The target is a tail assembly chaperone from an unclassified member of the Caudoviricetes, the tailed phages, and the sequence may cover just one domain. The site lies on its helices and mixes nonpolar side chains with polar and charged ones. The binder is a nanobody, numbered sequentially along its chain, with binding loops CDR1, CDR2 and CDR3. Every structure and outcome here is computed, not measured.

Target sequence: MTKDIKKLTLDELKKQDERLDKQFDAYISIGDDVYEVKIDEVFRTSKQGKVLDDMIAFFQEGGKRLELLELATPYTSLLLIKHFTDLEIPDDFDDAIAHLQSLIDLGVFEAILNELPEKEVVKTYDKLRDVLNEMTNRFEIAQAEADLVAEQLENEVVKKMFVDGEIETDKQE

Starting nanobody, our first lead: QVQLQESGGGLVQPGGSLRLSCAASGSNLIIFDVGWYRQPPGKQREWVATILVFGITKYADSVKGRFAISRDNAKNTVYLQMNDLKPEDTAVYYCNAKLVSRESWGQGTQVTVSS

This is the structural model for those sequences.
Amino acid sequence: MTKDIKKLTLDELKKQDERLDKQFDAYISIGDDVYEVKIDEVFRTSKQGKVLDDMIAFFQEGGKRLELLELATPYTSLLLIKHFTDLEIPDDFDDAIAHLQSLIDLGVFEAILNELPEKEVVKTYDKLRDVLNEMTNRFEIAQAEADLVAEQLENEVVKKMFVDGEIETDKQE
Amino acid sequence: QVQLQESGGGLVQPGGSLRLSCAASGSNLIIFDVGWYRQPPGKQREWVATILVFGITKYADSVKGRFAISRDNAKNTVYLQMNDLKPEDTAVYYCNAKLVSRESWGQGTQVTVSS
Repeated sequence: MTKDIKKLTLDELKKQDERLDKQFDAYISIGDDVYEVKIDEVFRTSKQGKVLDDMIAFFQEGGKRLELLELATPYTSLLLIKHFTDLEIPDDFDDAIAHLQSLIDLGVFEAILNELPEKEVVKTYDKLRDVLNEMTNRFEIAQAEADLVAEQLENEVVKKMFVDGEIETDKQE
Repeated sequence: QVQLQESGGGLVQPGGSLRLSCAASGSNLIIFDVGWYRQPPGKQREWVATILVFGITKYADSVKGRFAISRDNAKNTVYLQMNDLKPEDTAVYYCNAKLVSRESWGQGTQVTVSS
């Protein structure tokens, strides 16, 4: 068996690039209603980059609102839906979290994720793993440091109560 | 709905090794955080290890360095490699698959470490 060797002309490059836009149909049910979701057959590297950008923004927001960091795992999966399907996910972070909750409550979240091409999901996580691992580790270190600081402040308040008989409560920012 | 079946438990001498398997059907495990928990005799179930949906692993302090969790996506299976086993590791081991608020559990596999 012989394979044809071709020149990578501009026309041939365009043809190959257009193949990256191919989608397949998946069907999900909510009660008796059936909905169509279009899913990318191949996950473009540029869209994988958008997933990374969104995760970086998520961890930056998580530093301000520590309660959100428990959502890191489901949010990563939501970003696969956002960038590799035609299901609309809001850009606003709080709206996206509310949307995530709706998808979970309706049973749609798992159903859509199950339809994603497994090899493309694995490749995407492999490409992002070192970055996501580093960000997750920084989150754990920051949480441990915050816990230590809170403990130290509590101890200083108690020490000041016994030494001075007063607690300094007014601080200028 | 995901169904989980553990296997690989048994009787082993201290210092020995076992590999537990958690095979899934009905759904692809790649979309779940998958964990191993254990219930020692007369005690409450305790967390052992987790592999997150994006592949990062976490371990309880008591097993860190001795246990390794891994995933074989082609077989839809998660493994727990247990090395340098101690009598304290004796427990029923359970596989858990979590998708946000939804959890699925296996029926458990017995691991007994006896001198």

## Step 1: Position 28

Q: Does the binder attach better after Asn28 to Leu, in CDR1?

A: Yes, it is predicted to attach better. Asn28 hydrogen-bonds to the target's Glu118 and, through a backbone bond, Asn114. Leucine instead packs against Glu118 and Val121, while the binder's Gly26 picks up a backbone bond to Asn114. Nonpolar packing seems to suit this spot, although contacts also shift in the other loops. This design becomes the current lead.

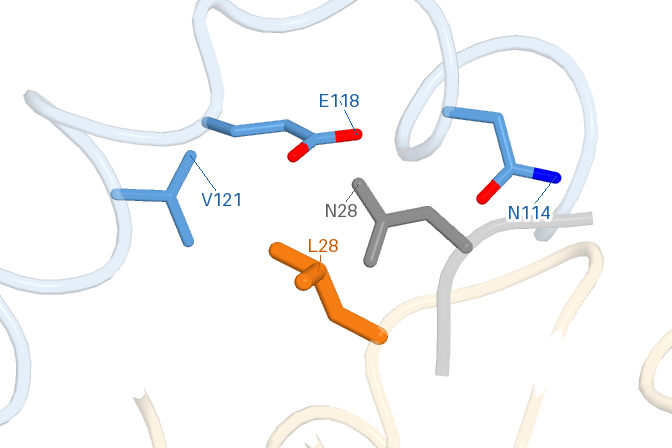
Asn28 to Leu, with the old side chain gray, the new one orange, and the target's Asn114, Glu118 and Val121 blue. Throughout, dashed lines are the polar contacts of just the one model drawn; the description keeps to bonds found in a majority of the models.

## Step 2: Position 31

Q: What would you anticipate from Ile31 to Pro, in CDR1?

A: A decline in predicted binding, so we keep isoleucine. Both residues touch the target's Leu113. Elsewhere, some contacts form, but the binder's framework Asn73 loses its hydrogen bond to the target's Asp126. Proline's ring restricts the backbone and may strain the loop.

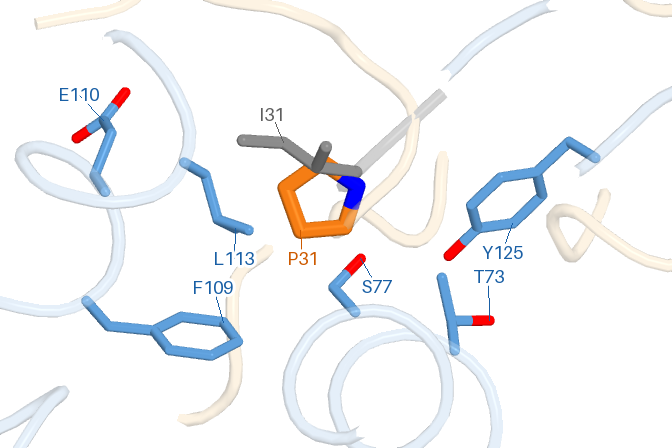
Ile31 to Pro, with target residues including Phe109, Glu110 and Leu113.

## Step 3: Position 99

Q: True or false: Leu99 to Ile, in CDR3, favors binding over the current lead.

A: False; modelled binding is about the same. Leucine rests against the target's Pro74 and Phe109, and isoleucine keeps only Phe109. A similarly sized hydrocarbon apparently serves about as well. Leucine stays.

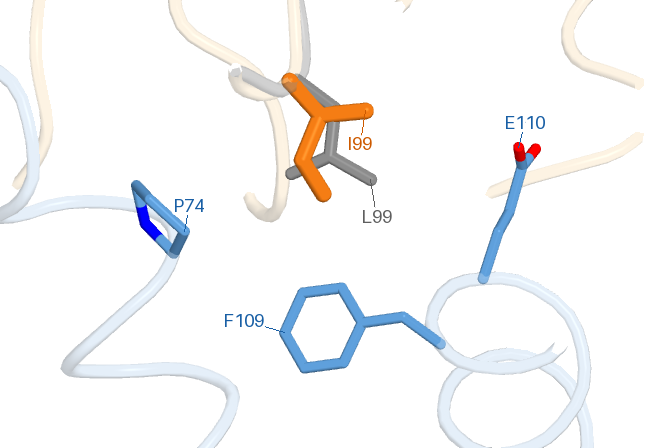
Leu99 to Ile, with the target's Pro74, Phe109 and Glu110.

## Step 4: Position 33

Q: Does Asp33 to Thr, in CDR1, give better affinity than the current lead has?

A: No, predicted affinity is about equal. Aspartate hydrogen-bonds to the target's Thr73, whereas threonine only grazes Thr73 and Glu70. Either that bond is worth little, or new contacts from CDR2 and CDR3 make up for it. We keep aspartate.

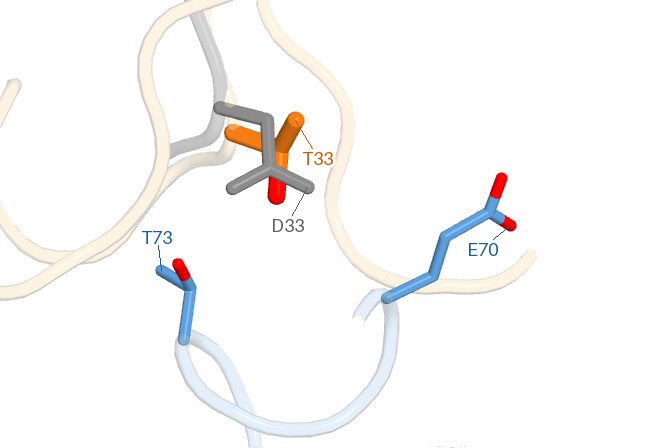
Asp33 to Thr, with the target's Glu70 and Thr73.

## Step 5: Position 54

Q: Should we worry about what Phe54 to Asn, in CDR2, does to binding?

A: Yes, binding is predicted to worsen sharply. Phenylalanine nestles among the target's Met55, Phe59, Thr76, Tyr125, Leu128, Arg129 and Leu132. With asparagine, the binder has no reliable placement, so there are no new contacts to read. A small polar amide is probably a poor filling for this largely hydrophobic pocket. Phenylalanine stays.

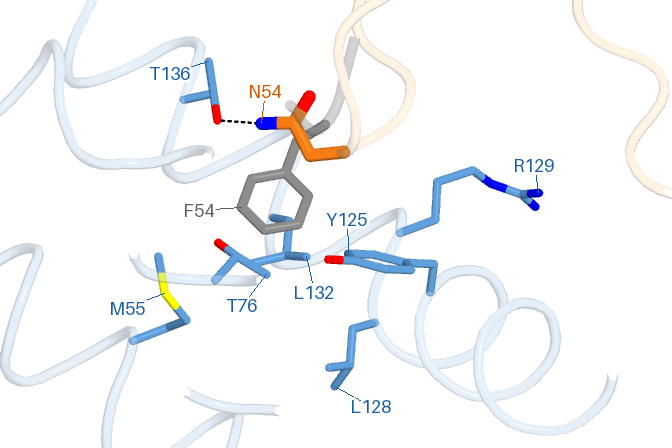
Phe54 to Asn, with target residues including Met55, Tyr125, Leu128 and Leu132.

## Step 6: Position 28

Q: Does the binder attach better after Leu28 to Glu?

A: No, it is predicted to attach far less well. Leucine lies against the target's Glu118 and Val121, while the glutamate variant cannot be positioned with confidence. A plausible reason is that it brings a negative charge up to Glu118, which neither asparagine nor leucine does, and gives up nonpolar packing too. We keep leucine.

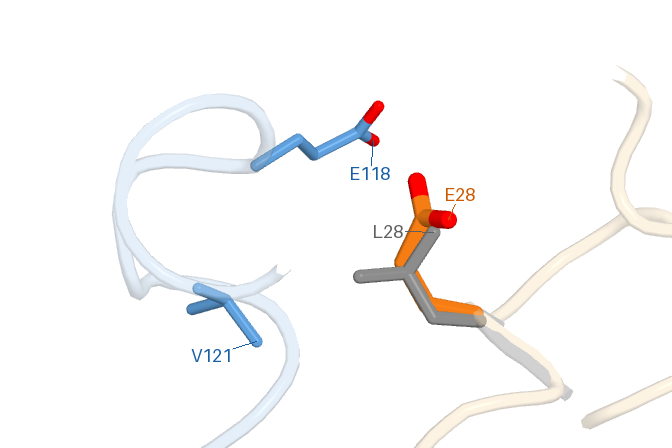
Leu28 to Glu, laid onto the earlier design's pose, with the target's Glu118 and Val121.

## Step 7: Position 32

Q: What outcome would you expect from Phe32 to Trp, in CDR1?

A: A decline in computed binding. Either ring leans on the target's Glu110. With tryptophan, the binder's Arg102 gains a salt bridge to Glu110, but its Gly26 and Ser27 lose hydrogen bonds to the target's Asn114 and Glu110, respectively. The bulkier double ring may nudge the loop out of place. Phenylalanine stays.

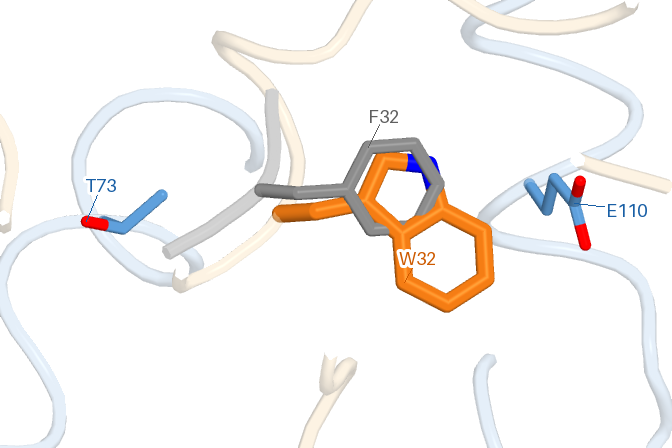
Phe32 to Trp, with the target's Thr73 and Glu110.

## Step 8: Position 54

Q: True or false: Phe54 to Leu favors binding over the current lead.

A: False; it is predicted to disfavor binding heavily. Leucine still reaches the target's Phe59 and Leu132 but loses the rest of the pocket, and the binder's Gly26, Leu28 and Val53 shed contacts too. Taken with asparagine, this suggests that hydrophobicity alone is not enough and that the ring's size and shape matter. We keep phenylalanine.

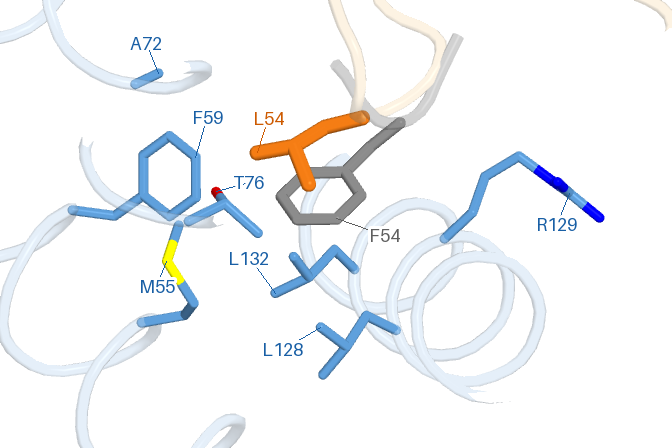
Phe54 to Leu, with target residues including Met55, Phe59, Leu128 and Leu132.

## Step 9: Position 53

Q: Does Val53 to Ser, in CDR2, give the binder better affinity?

A: No, predicted affinity is poorer. Valine fits against the target's Ala72, Thr73, Thr76 and Tyr125, with a backbone hydrogen bond to Thr73. Serine retains only packing against Thr73, and the binder's neighboring Phe54 loses touch with the target's Leu128 and Arg129. Valine's branched side chain may both cover this patch and help seat the ring, and it stays.

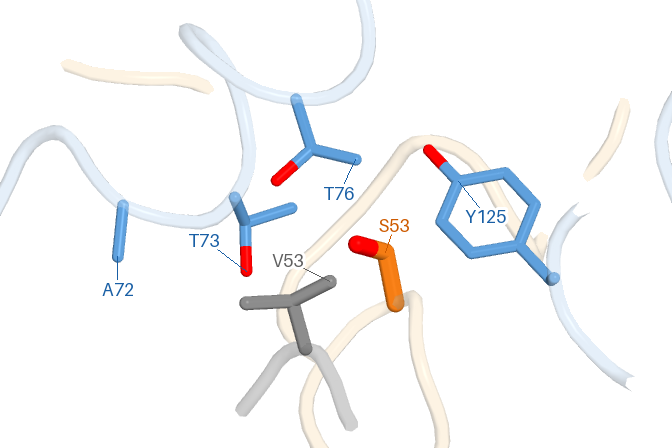
Val53 to Ser, with the target's Ala72, Thr73, Thr76 and Tyr125.

## Step 10: Position 33

Q: Is Asp33 to Ser any cause for concern?

A: No, it seems to leave predicted binding alone. Like threonine, serine gives up the hydrogen bond to the target's Thr73 and merely brushes Thr73 and Glu70. This time nothing is gained elsewhere, which suggests that the bond contributes little. The current lead keeps aspartate.

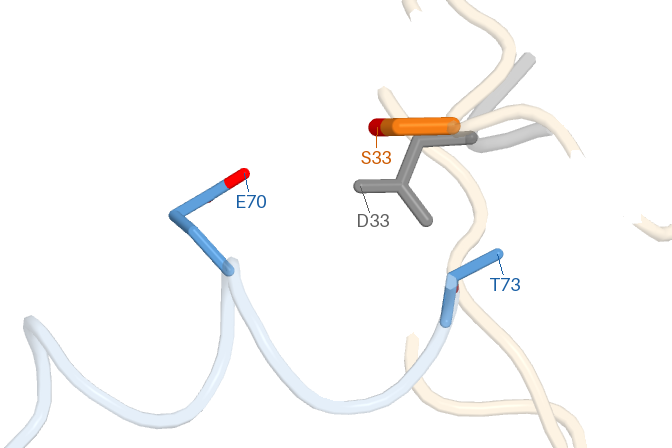
Asp33 to Ser, with the target's Glu70 and Thr73.

## Step 11: Position 99

Q: Does the binder attach better after Leu99 to Ser?

A: No, its modelled attachment is much weaker. Leucine's packing against the target's Pro74 and Phe109 gives way to no lasting contact, and the binder's Gly26 loses its backbone bond to the target's Asn114. Since isoleucine is tolerated, the likely requirement is enough nonpolar bulk to reach Phe109. Leucine stays.

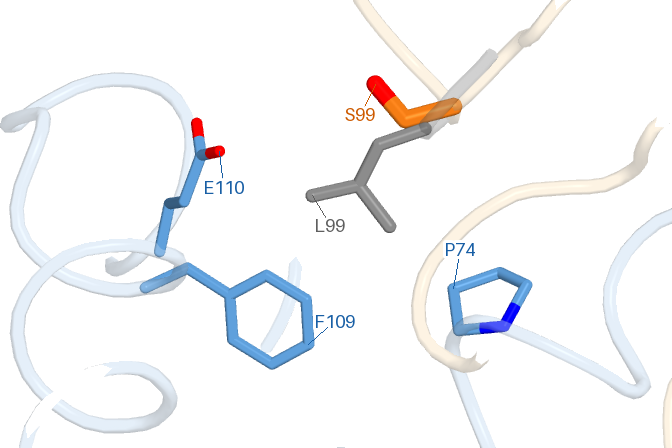
Leu99 to Ser, with the target's Pro74, Phe109 and Glu110.

## Step 12: Position 31

Q: What would you anticipate from Ile31 to Phe?

A: An improvement in predicted binding. Isoleucine touches the target's Leu113, and phenylalanine extends that contact to Val121. The ring seems to cover nonpolar surface that isoleucine and proline leave open, outweighing a lost hydrogen bond between the binder's Ser27 and the target's Glu110. Phe31 joins Leu28 in the current lead.

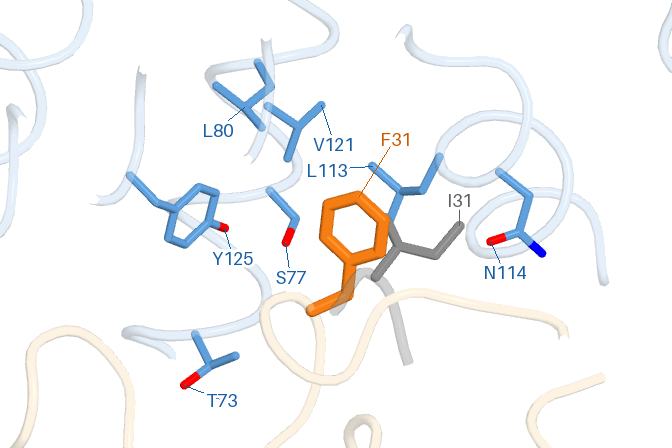
Ile31 to Phe, with target residues including Leu113, Val121 and Tyr125.

## Step 13: Position 30

Q: True or false: Ile30 to Val, in CDR1, favors binding over the current lead.

A: True, according to the prediction. Both side chains sit against the target's Tyr125, so the contacts do not explain the gain. Valine, one carbon smaller, may simply fit more comfortably. Val30 is carried forward.

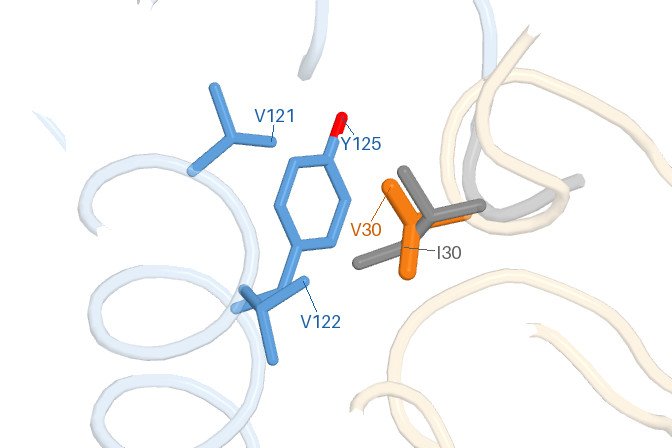
Ile30 to Val, with the target's Val121, Val122 and Tyr125.

## Step 14: Position 32

Q: Does Phe32 to Tyr give better affinity than the current lead has?

A: No, computed affinity is about equal. Phenylalanine now only skims the target's Thr73 and Glu110, whereas tyrosine packs against Glu110 and hydrogen-bonds to it. The binder's Gly26 also bonds to the target's Asn114, while its Ile56 leaves the target's Phe59. A new hydrogen bond may gain little when both partners must first give up water. Phenylalanine stays.

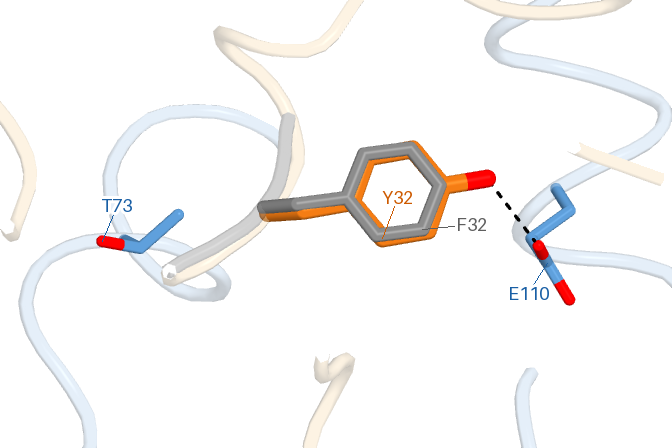
Phe32 to Tyr, with the target's Thr73 and Glu110.

## Step 15: Position 98

Q: Should we worry about what Lys98 to Gly, in CDR3, does to binding?

A: No, predicted binding is essentially unchanged. Neither residue keeps up a contact with the target, so removing the side chain presumably takes little from the interface. We keep lysine.

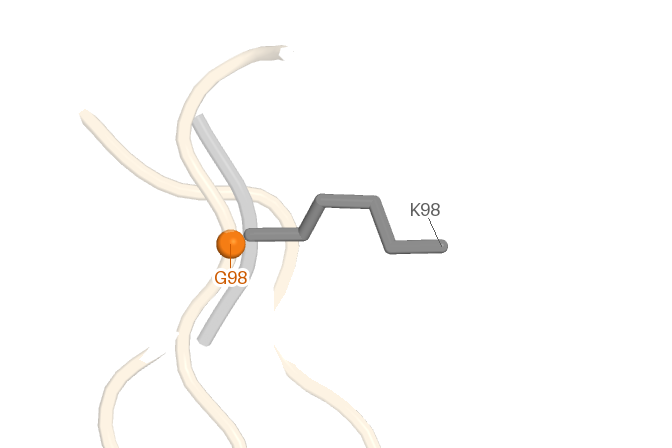
Lys98 to Gly, with no target residue close enough to draw.

## What the target wants

The best design comes from step 13 and carries Asn28 to Leu, Ile31 to Phe and Ile30 to Val. It is predicted to bind far better than the starting nanobody, with a confidently modelled interface.

Final sequence: QVQLQESGGGLVQPGGSLRLSCAASGSLLVFFDVGWYRQPPGKQREWVATILVFGITKYADSVKGRFAISRDNAKNTVYLQMNDLKPEDTAVYYCNAKLVSRESWGQGTQVTVSS

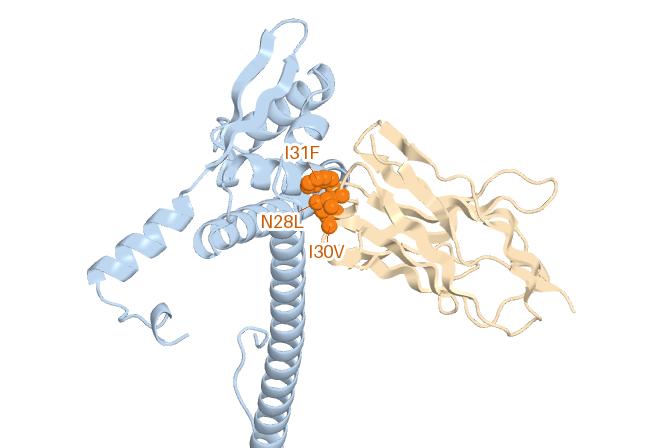
The whole final complex, with the target pale blue, the binder pale orange and the side chains that differ from the start as orange spheres.

The predictions favor well-fitted nonpolar side chains on all three loops. In CDR2, they call for phenylalanine at 54, in the target's pocket around Met55, Phe59, Leu128 and Leu132, with valine beside it at 53. In CDR1, they favor leucine at 28, valine at 30 and phenylalanine at 31, together covering the target's Leu113, Glu118, Val121, Val122 and Tyr125. In CDR3, position 99 needs leucine or isoleucine against the target's Phe109.

There is more freedom at binder positions 32 (phenylalanine or tyrosine), 33 (aspartate, threonine or serine) and 98 (lysine or glycine), and the hydrogen bonds tested at 32 and 33 bring little predicted benefit. The predictions argue against a smaller side chain at 54, glutamate at 28, serine at 53 or 99, proline at 31 and tryptophan at 32.